Engineer: What is the target?

Analyst: It is the ribosome association toxin PasT (RatA) of the RatAB toxin-antitoxin module from Streptosporangiaceae, possibly just one domain of it. The site spans helices, strands and loops, and mixes hydrophobic, polar and acidic side chains.

Engineer: The binder is a 78-residue minibinder.

Target sequence: MPQISATAFVPASAAELRQIVREGIGLPTLAPHVLEVEPQSDGTARWSVLLNGSRVGWTQREATTSGQRLVFTQTQGDFDSLAVTWTFAPDCAGTWVGLNIAFHLGIDGLAPLLDPIWAQSLRAHADLLLSALASAKEPNDHD

Starting binder: GKEEMIEDLKERVRKAVYENADNPFRMGLGMLRAMRRVYREHKGAPSLNEAFPPEERAEVRRKIDDAAFEVLEEIRRQ

Predicted complex (target, then binder):
């Protein structure tokens, strides 16, 4: 099962960042390539992301996790399966935020062709999202 | 029935591959959407694993792969 990982330091508390990610609704404002995060009445959240020029969508549910991790799994959507894992490791003046995305397209005979391309696009998504979180929490300079 | 579902699956996969042969990302997306549509329309299922019993899944996946490769090989000959 292919997967990608990204990591960034964010100058905010782990608890604050965990809540922002868990709620998700503010993420499109921070990272415009995240087109939509919408809570559903059944406790899931619908996501749409611009990947490699295309809108890719899924609905995800939070799995039971420890306090330093948030795990989401796809209940339906464009992937055959998808698991998104966030980690929040406190460190001195902030938090090391990790994002791992494990995916399965369900087209096993074409995996050598498709998986590297989709992994690259998901890695770019992860990098952009972490960069947006870090930028949003940096102290602003005046003038 | 099952046979009709599998033929629909092959046909939609072939179409998705043909239409997107020059863009592997879009090819993958088109195939995924085509497969999900077939599972939903014929079985009300979100995935192959819910649409087919365990003993049939490997054969169905092989048939999807064969349909996709058939189109790619046809395009390469042109």
């Amino acid at each position: 099962m292919p997967q990608i990982s990204a990591t960034a330091f964010v100058p905010a508390s782990a608890a604050e960042l965990r809540q922002i990610v868990r709620e998700g609704i503010g993420l499109p404002t921070l990272a415009p390539h995240v087109l939509e995060v919408e809570p559903q009445s059944d406790g899931t959240a619908r996501w749409s992301v611009l990947l490699n020029g295309s809108r890719v969508g899924w609905t995800q549910r939070e799995a039971t996790t420890s306090g330093q991790r948030l795990v989401f799994t796809q209940t339906q959507g464009d992937f055959d399966s998808l698991a998104v894992t966030w980690t929040f490791a406190p460190d001195c003046a902030g938090t090391w935020v990790g994002l791992n995305i494990a995916f399965h397209l369900g087209i096993d005979g074409l995996a050598p062709l498709l998986d590297p391309i989709w992994a690259q696009s998901l890695r770019a998504h992860a990098d952009l999202l972490l960069s947006a979180l870090a930028s949003a929490k940096e102290p602003n300079d005046h003038d | 029935g099952k046979e009709e579902m599998i033929e629909d699956l092959k046909e939609r996969v072939r179409k998705a591959v043909y239409e997107n042969a020059d863009n592997p990302f879009r090819m993958g997306l088109g195939m995924l959407r085509a497969m999900r549509r077939v599972y939903r329309e014929h079985k009300g299922a979100p995935s192959l694993n819910e649409a087919f019993p365990p003993e049939e899944r490997a054969e169905v996946r092989r048939k999807i792969d064969d349909a996709a490769f058939e189109v790619l090989e046809e395009i390469r000959r042109q």

What are the variants judged on?

Analyst: Every structure and every effect on binding is a computed prediction, with nothing measured. Each variant is built on and compared with the reference, meaning the best design so far. Substitutions are always in the binder.

Engineer: How does F25T with M35A alter predicted recognition of the target?

Analyst: It worsens sharply. F25, on the binder's second helix, lies against the target's L51, N52, S54, V56, I117, W118 and S121. Threonine hydrogen-bonds to N52 but packs only against W118. Further along that helix, alanine gives up M35's contact with the target's I107. Lost hydrophobic burial is the likely cost, though the two substitutions cannot be separated.

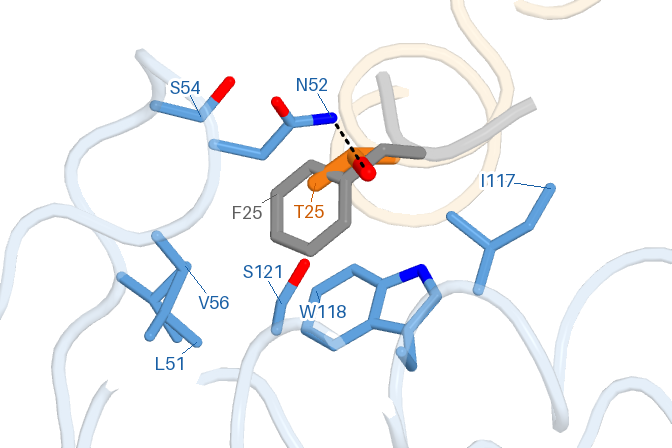
F25T, with the old side chain gray, the new one orange and target residues, including N52 and W118, blue. Dashes in these pictures mark polar contacts in a single prediction; a bond that most other predictions lack is treated as absent in the text.

Engineer: Does the F25I and R26L variant show enhanced predicted affinity over the reference?

Analyst: No, it is greatly diminished. Isoleucine keeps the target's I117 and W118 but loses the rest of the phenylalanine's patch. Next door, leucine rests against the target's S54, which R26 only grazes. Hydrophobicity alone may be insufficient at position 25, since a short, branched side chain lacks a ring's reach, but R26L could also contribute.

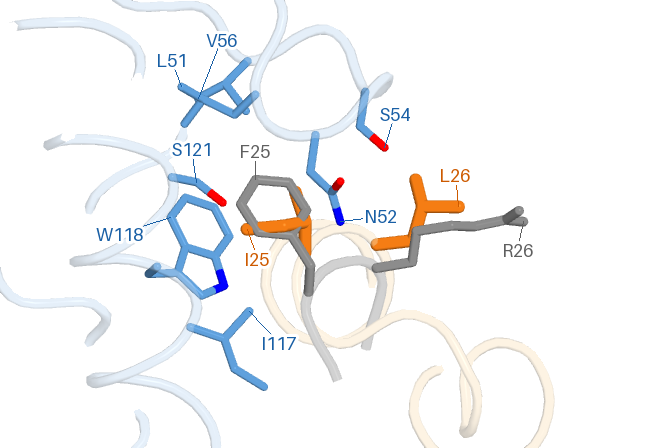
F25I and R26L with target residues including S54, I117 and W118.

Engineer: Up, down or flat: modelled binding after F25Y with R61T?

Analyst: Far down. Tyrosine retains much of the patch but loses the target's V56 and S121. On the binder's third helix, R61 gives up its salt bridge to the target's D80, and threonine merely brushes D108. The added hydroxyl may fit poorly, the missing charge pair may matter, or both.

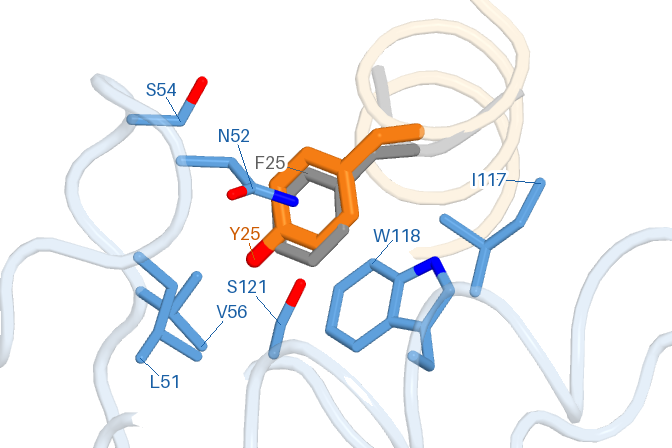
F25Y with target residues including V56, W118 and S121.

Engineer: What does F25E alone do to predicted recognition?

Analyst: It makes it much worse. Glutamate stays against the target's W118 and hydrogen-bonds to S121, but the other packing at this position disappears. The binder's R33, M35 and R36 lose some packing too. This isolates position 25, and suggests that a hydrogen bond is poor compensation for putting a charge where a ring was buried.

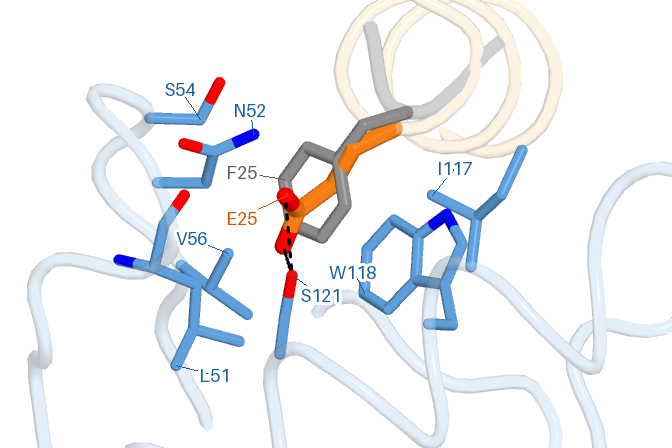
F25E with target residues including I117, W118 and S121.

Engineer: Is affinity expected to be enhanced by F25W with R33Q?

Analyst: No, it is comparable. Tryptophan covers the same target residues except V56 and adds a hydrogen bond to S54. Glutamine still touches the target's D78, but lacks R33's salt bridge to it and hydrogen bond to the R55 backbone. The binder's L29 also loses the target's V56 and D78. A large aromatic seems acceptable at 25, although a gain there could mask a loss at 33. The reference stays.

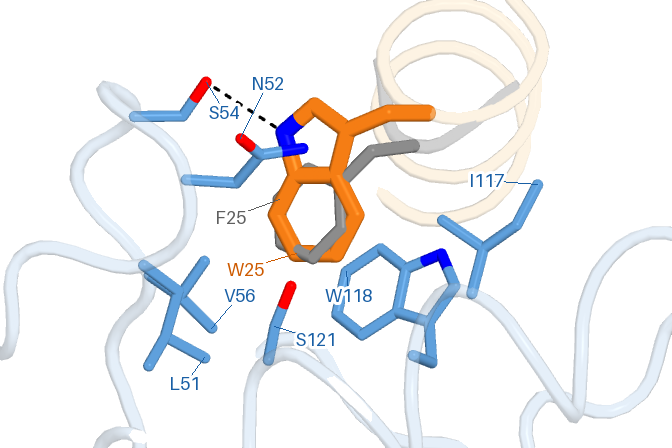
F25W with target residues including S54, V56 and W118.

Engineer: Which way does predicted binding go after L29E?

Analyst: Steeply down. The binder's L29, a helical turn from F25, sits against the target's V56, D78 and W118. Glutamate keeps W118 and hydrogen-bonds to S54, but loses the other contacts. It probably suffers both from shedding hydrophobic packing and from bringing negative charge near the acidic D78.

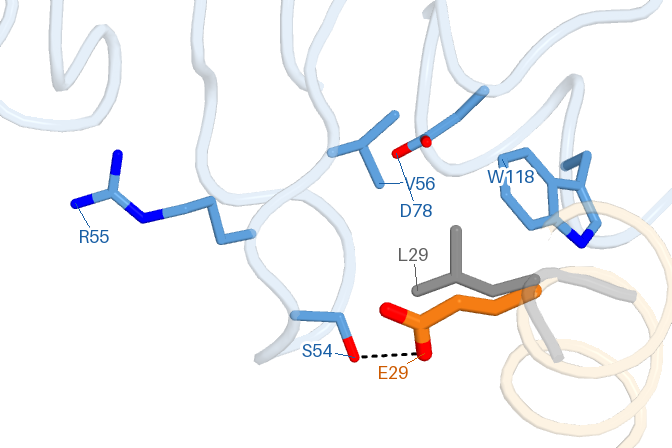
L29E with target residues including S54, V56, D78 and W118.

Engineer: How does M27A alter modelled recognition?

Analyst: It is essentially unchanged. Position 27 is on the second helix, but neither side chain makes a lasting contact with the target, which probably explains the tolerance. Small contact gains elsewhere bring no clear benefit, and the substitution is not kept.

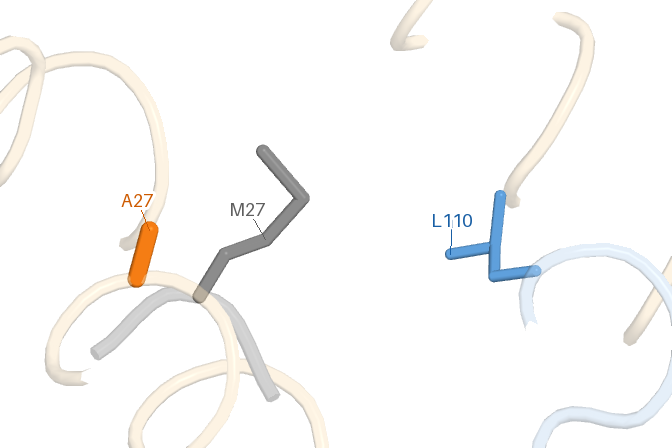
M27A with the target's L110.

Engineer: Does M31F enhance predicted affinity?

Analyst: No, it stays comparable. The binder's M31 lies against the target's I107 and L110, and phenylalanine does the same. Nearby, the binder's L32 loses I107, and its D65 gains a hydrogen bond to the backbone of the target's D108 while approaching that residue's like charge. Either hydrophobic side chain appears to serve at 31, so methionine remains.

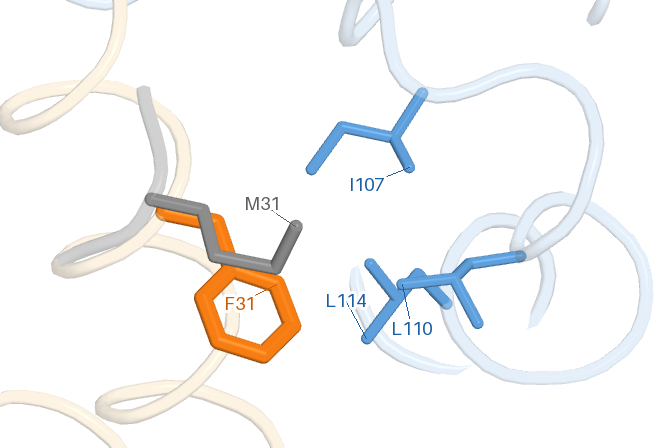
M31F with the target's I107, L110 and L114.

Engineer: Up, down or flat in the predictions for G30A with F69W?

Analyst: Up, and this becomes the reference. On the third helix, F69 packs against the target's G109 and L110, whereas tryptophan packs against L110 only. Position 30 has no stable target contact before or after, so the contacts do not explain the gain. Alanine may steady the second helix, as it favors helices more than glycine does, or the larger ring may cover L110 better. Neither can be credited alone, and both carry forward.

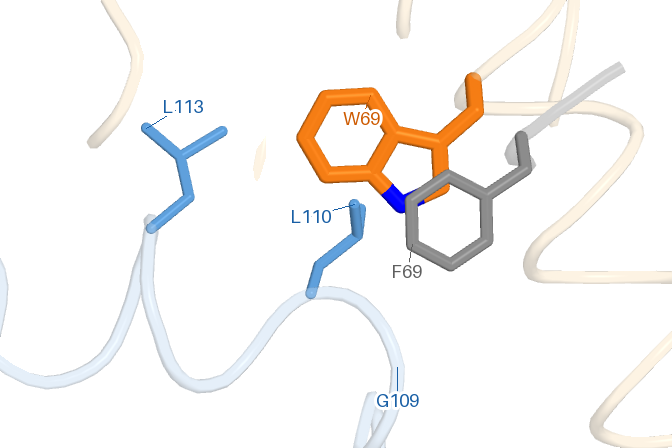
F69W with the target's G109, L110 and L113.

Engineer: What happens to predicted recognition with L32Y?

Analyst: It improves. In the reference, the binder's L32 touches the target's L105, I107 and W118. Tyrosine lies instead along D78, F79 and D80 and hydrogen-bonds to D80, while the binder's M35 loses its packing on I107. A ring tipped with a hydroxyl plausibly suits this stretch, offering both a broad surface and a donor for the acid. L32Y joins the reference.

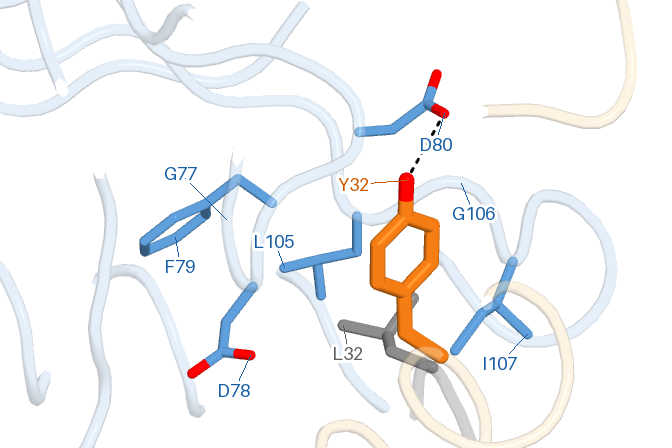
L32Y with target residues including D78, F79, D80 and I107.

Engineer: Does S47K with D65Q give enhanced computed affinity?

Analyst: No, it is comparable. The binder's S47, in a loop, only skims the target's D80, while lysine packs against it and hydrogen-bonds to its backbone. On the third helix, glutamine stays against the target's G109 but loses D65's hydrogen bond to that backbone. The binder's R61 gains a salt bridge to the target's D108. These polar exchanges may cancel, and neither substitution is kept.

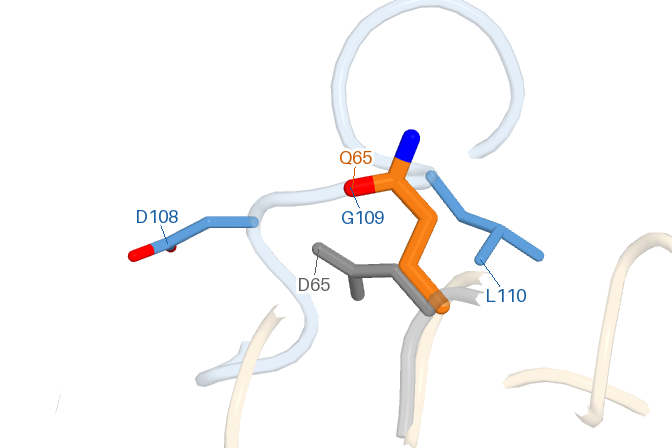
D65Q with the target's D108, G109 and L110.

Engineer: Is modelled binding up, down or flat after M35G?

Analyst: Down. The binder's M35 now makes only glancing contact with the target's G106 and I107, and glycine makes no steady contact. The binder's Y32 also trades its hydrogen bond to the target's D80 for one to the F79 backbone. Glycine may loosen the helix that positions the tyrosine.

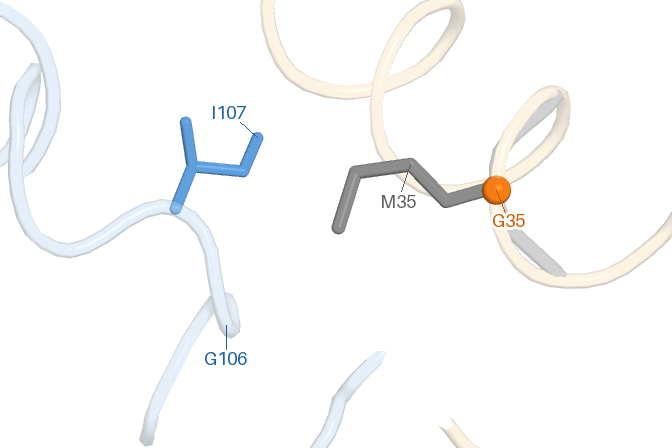
M35G with the target's G106 and I107.

Engineer: How does F25K with W69V alter predicted recognition?

Analyst: It worsens severely, and the variant has no reliable placement on the target, so its contacts are unknown. It removes the binder's F25 ring from the target's patch around W118. It also removes W69, which in the current reference touches the target's L110 and hydrogen-bonds to the G109 backbone. Lysine at 25 may repeat glutamate's problem of burying a charge, but either substitution could contribute.

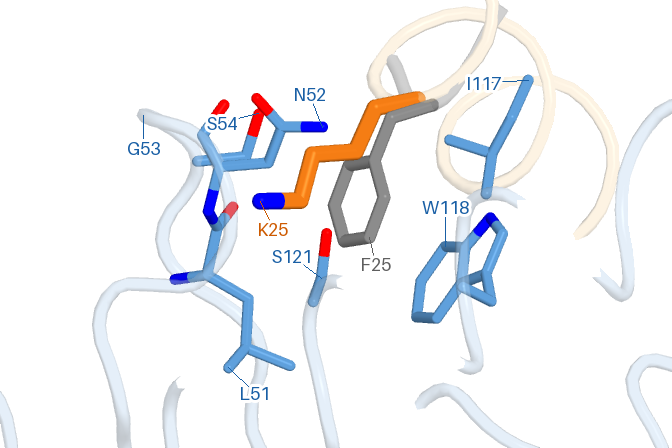
F25K, with the variant laid onto the earlier design's pose, beside target residues including L51, I117 and W118.

Engineer: Is predicted affinity enhanced with R26Y and R33V?

Analyst: No, it is heavily diminished, and the binding mode is uncertain. The binder's R26 has only a marginal contact with the target's S54, whereas R33 engages D78 and the R55 backbone. Valine can form neither of those polar interactions and is less suited to a helix. Yet the R33Q variant holds level without them, so their loss may not be the whole explanation, and the tyrosine could also be responsible.

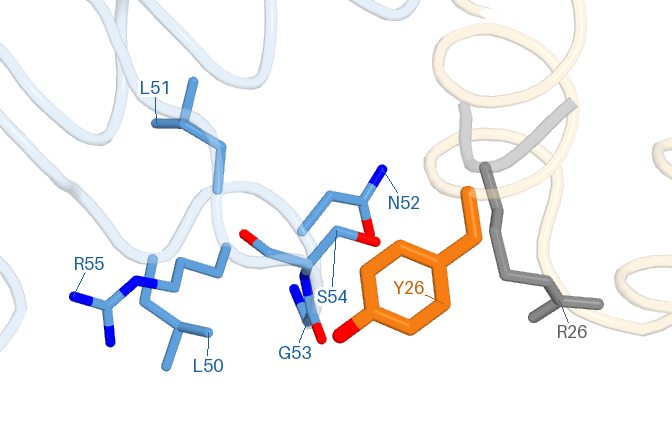
R26Y, with the variant laid onto the earlier design's pose, beside target residues including N52, S54 and R55.

Engineer: Where does predicted binding move after F25Y with R36Y?

Analyst: Far down, with no dependable arrangement of the complex. The variant alters the F25 ring and removes the binder's R36, which rests against the target's G77 and hydrogen-bonds to its backbone. Both variants containing F25Y fare badly, which casts suspicion on the hydroxyl, but each also removes an interface arginine.

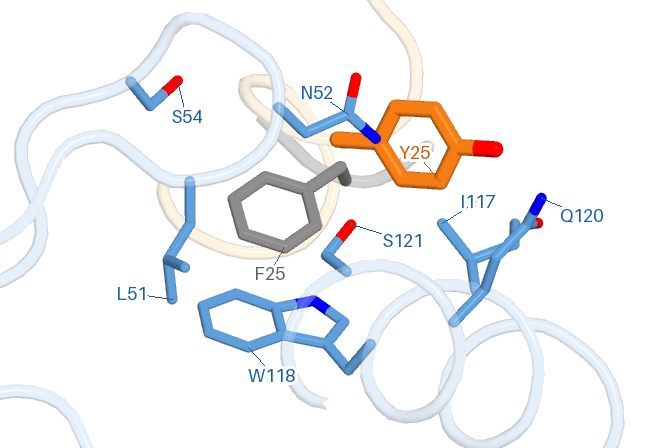
F25Y, with the variant laid onto the earlier design's pose, beside target residues including L51, W118 and S121.

Engineer: How is recognition expected to change with P24L and D65L?

Analyst: It becomes much worse, and the variant cannot be placed with confidence. In the reference, the binder's P24 touches the target's I117, and D65 hydrogen-bonds to the target's G109 backbone. Leucine's side chain cannot make that bond, but the D65Q variant also loses it and holds level. A hydrophobic group may be unwelcome at 65, or losing proline may alter the backbone beside F25.

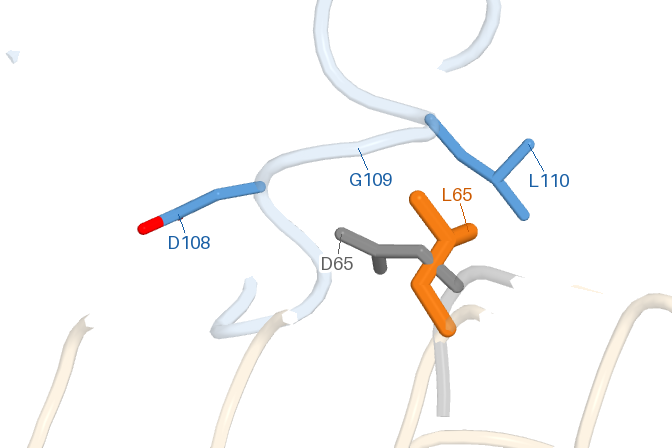
D65L with the target's D108, G109 and L110.

Engineer: Does L48F show enhanced modelled affinity over the reference?

Analyst: No, it is diminished. The binder's L48, in a loop, has no persistent target contact, and phenylalanine only just reaches the target's D80. The binder's Y32 and R61 actually gain polar interactions, so the contacts do not account for the decline. The ring might disturb the binder's own packing.

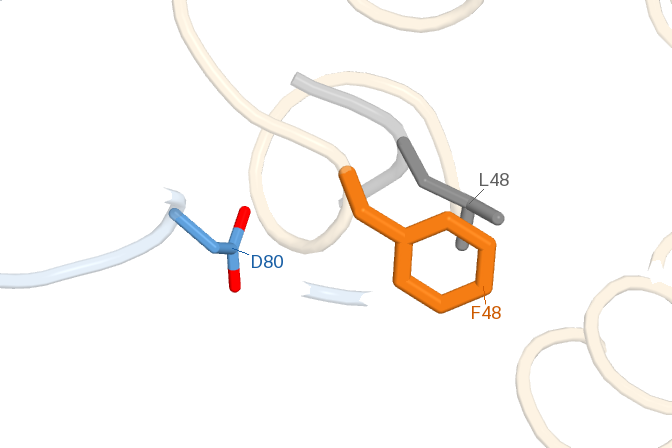
L48F with the target's D80.

Engineer: Up, down or flat: predicted binding after V60A?

Analyst: Down. Neither side chain at this third-helix position makes steady contact with the target. The binder's R61 gains a salt bridge to the target's D80, but W69 loses its hydrogen bond to the target's G109 backbone, and the binder's D65 nears the target's similarly charged D108. The smaller side chain may let the helix shift.

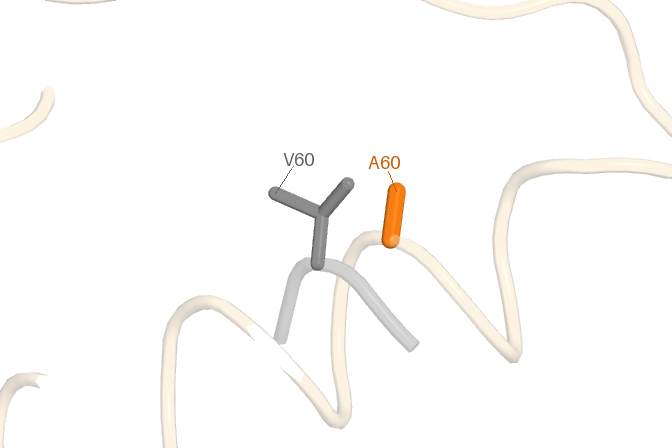
V60A, with the old binder laid onto the new pose and no target residue close enough to be drawn.

Engineer: Which design comes out best overall?

Analyst: The one carrying G30A, L32Y and F69W. It is predicted to bind far better than the starting design, with a confidently modelled interface.

Final binder: GKEEMIEDLKERVRKAVYENADNPFRMGLAMYRAMRRVYREHKGAPSLNEAFPPEERAEVRRKIDDAAWEVLEEIRRQ

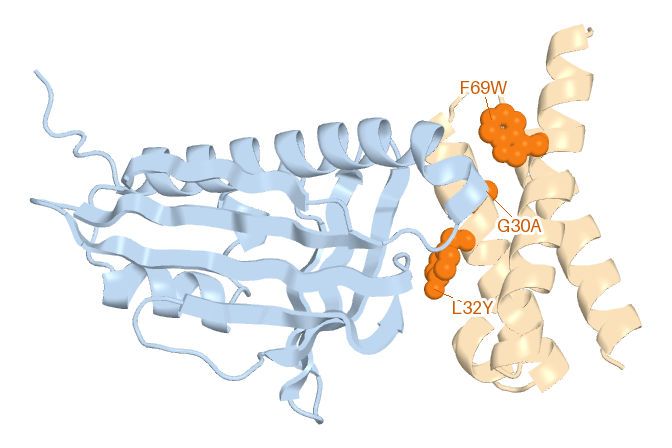
The whole final complex, with the target pale blue, the binder pale orange and side chains that differ from the start as orange spheres.

Engineer: So what does this target want from a binder?

Analyst: The predictions favor a large hydrophobic ring at binder position 25, against the target's L51, I117 and W118. Phenylalanine serves, and tryptophan is tolerated alongside R33Q. They favor leucine at 29, against the target's V56 and W118, and either methionine or phenylalanine at 31, against its I107 and L110. The clearest single gain is tyrosine at 32, lying along the target's D78 to D80 and hydrogen-bonding to D80.

Around those, the best design keeps P24 against the target's I117, R33 and R36 at the target's D78 and G77, and D65 at its G109, though none is tested alone. Tryptophan at 69, over the target's L110, and alanine at 30 are favored as a pair.

The predictions argue against glutamate at 25 or 29 and, less directly, against small residues, lysine or tyrosine at 25. They also disfavor glycine at 35, phenylalanine at 48 and alanine at 60, so positions with little target contact still need care. Extra hydrogen bonds are not expected to make up for lost hydrophobic packing around the target's W118.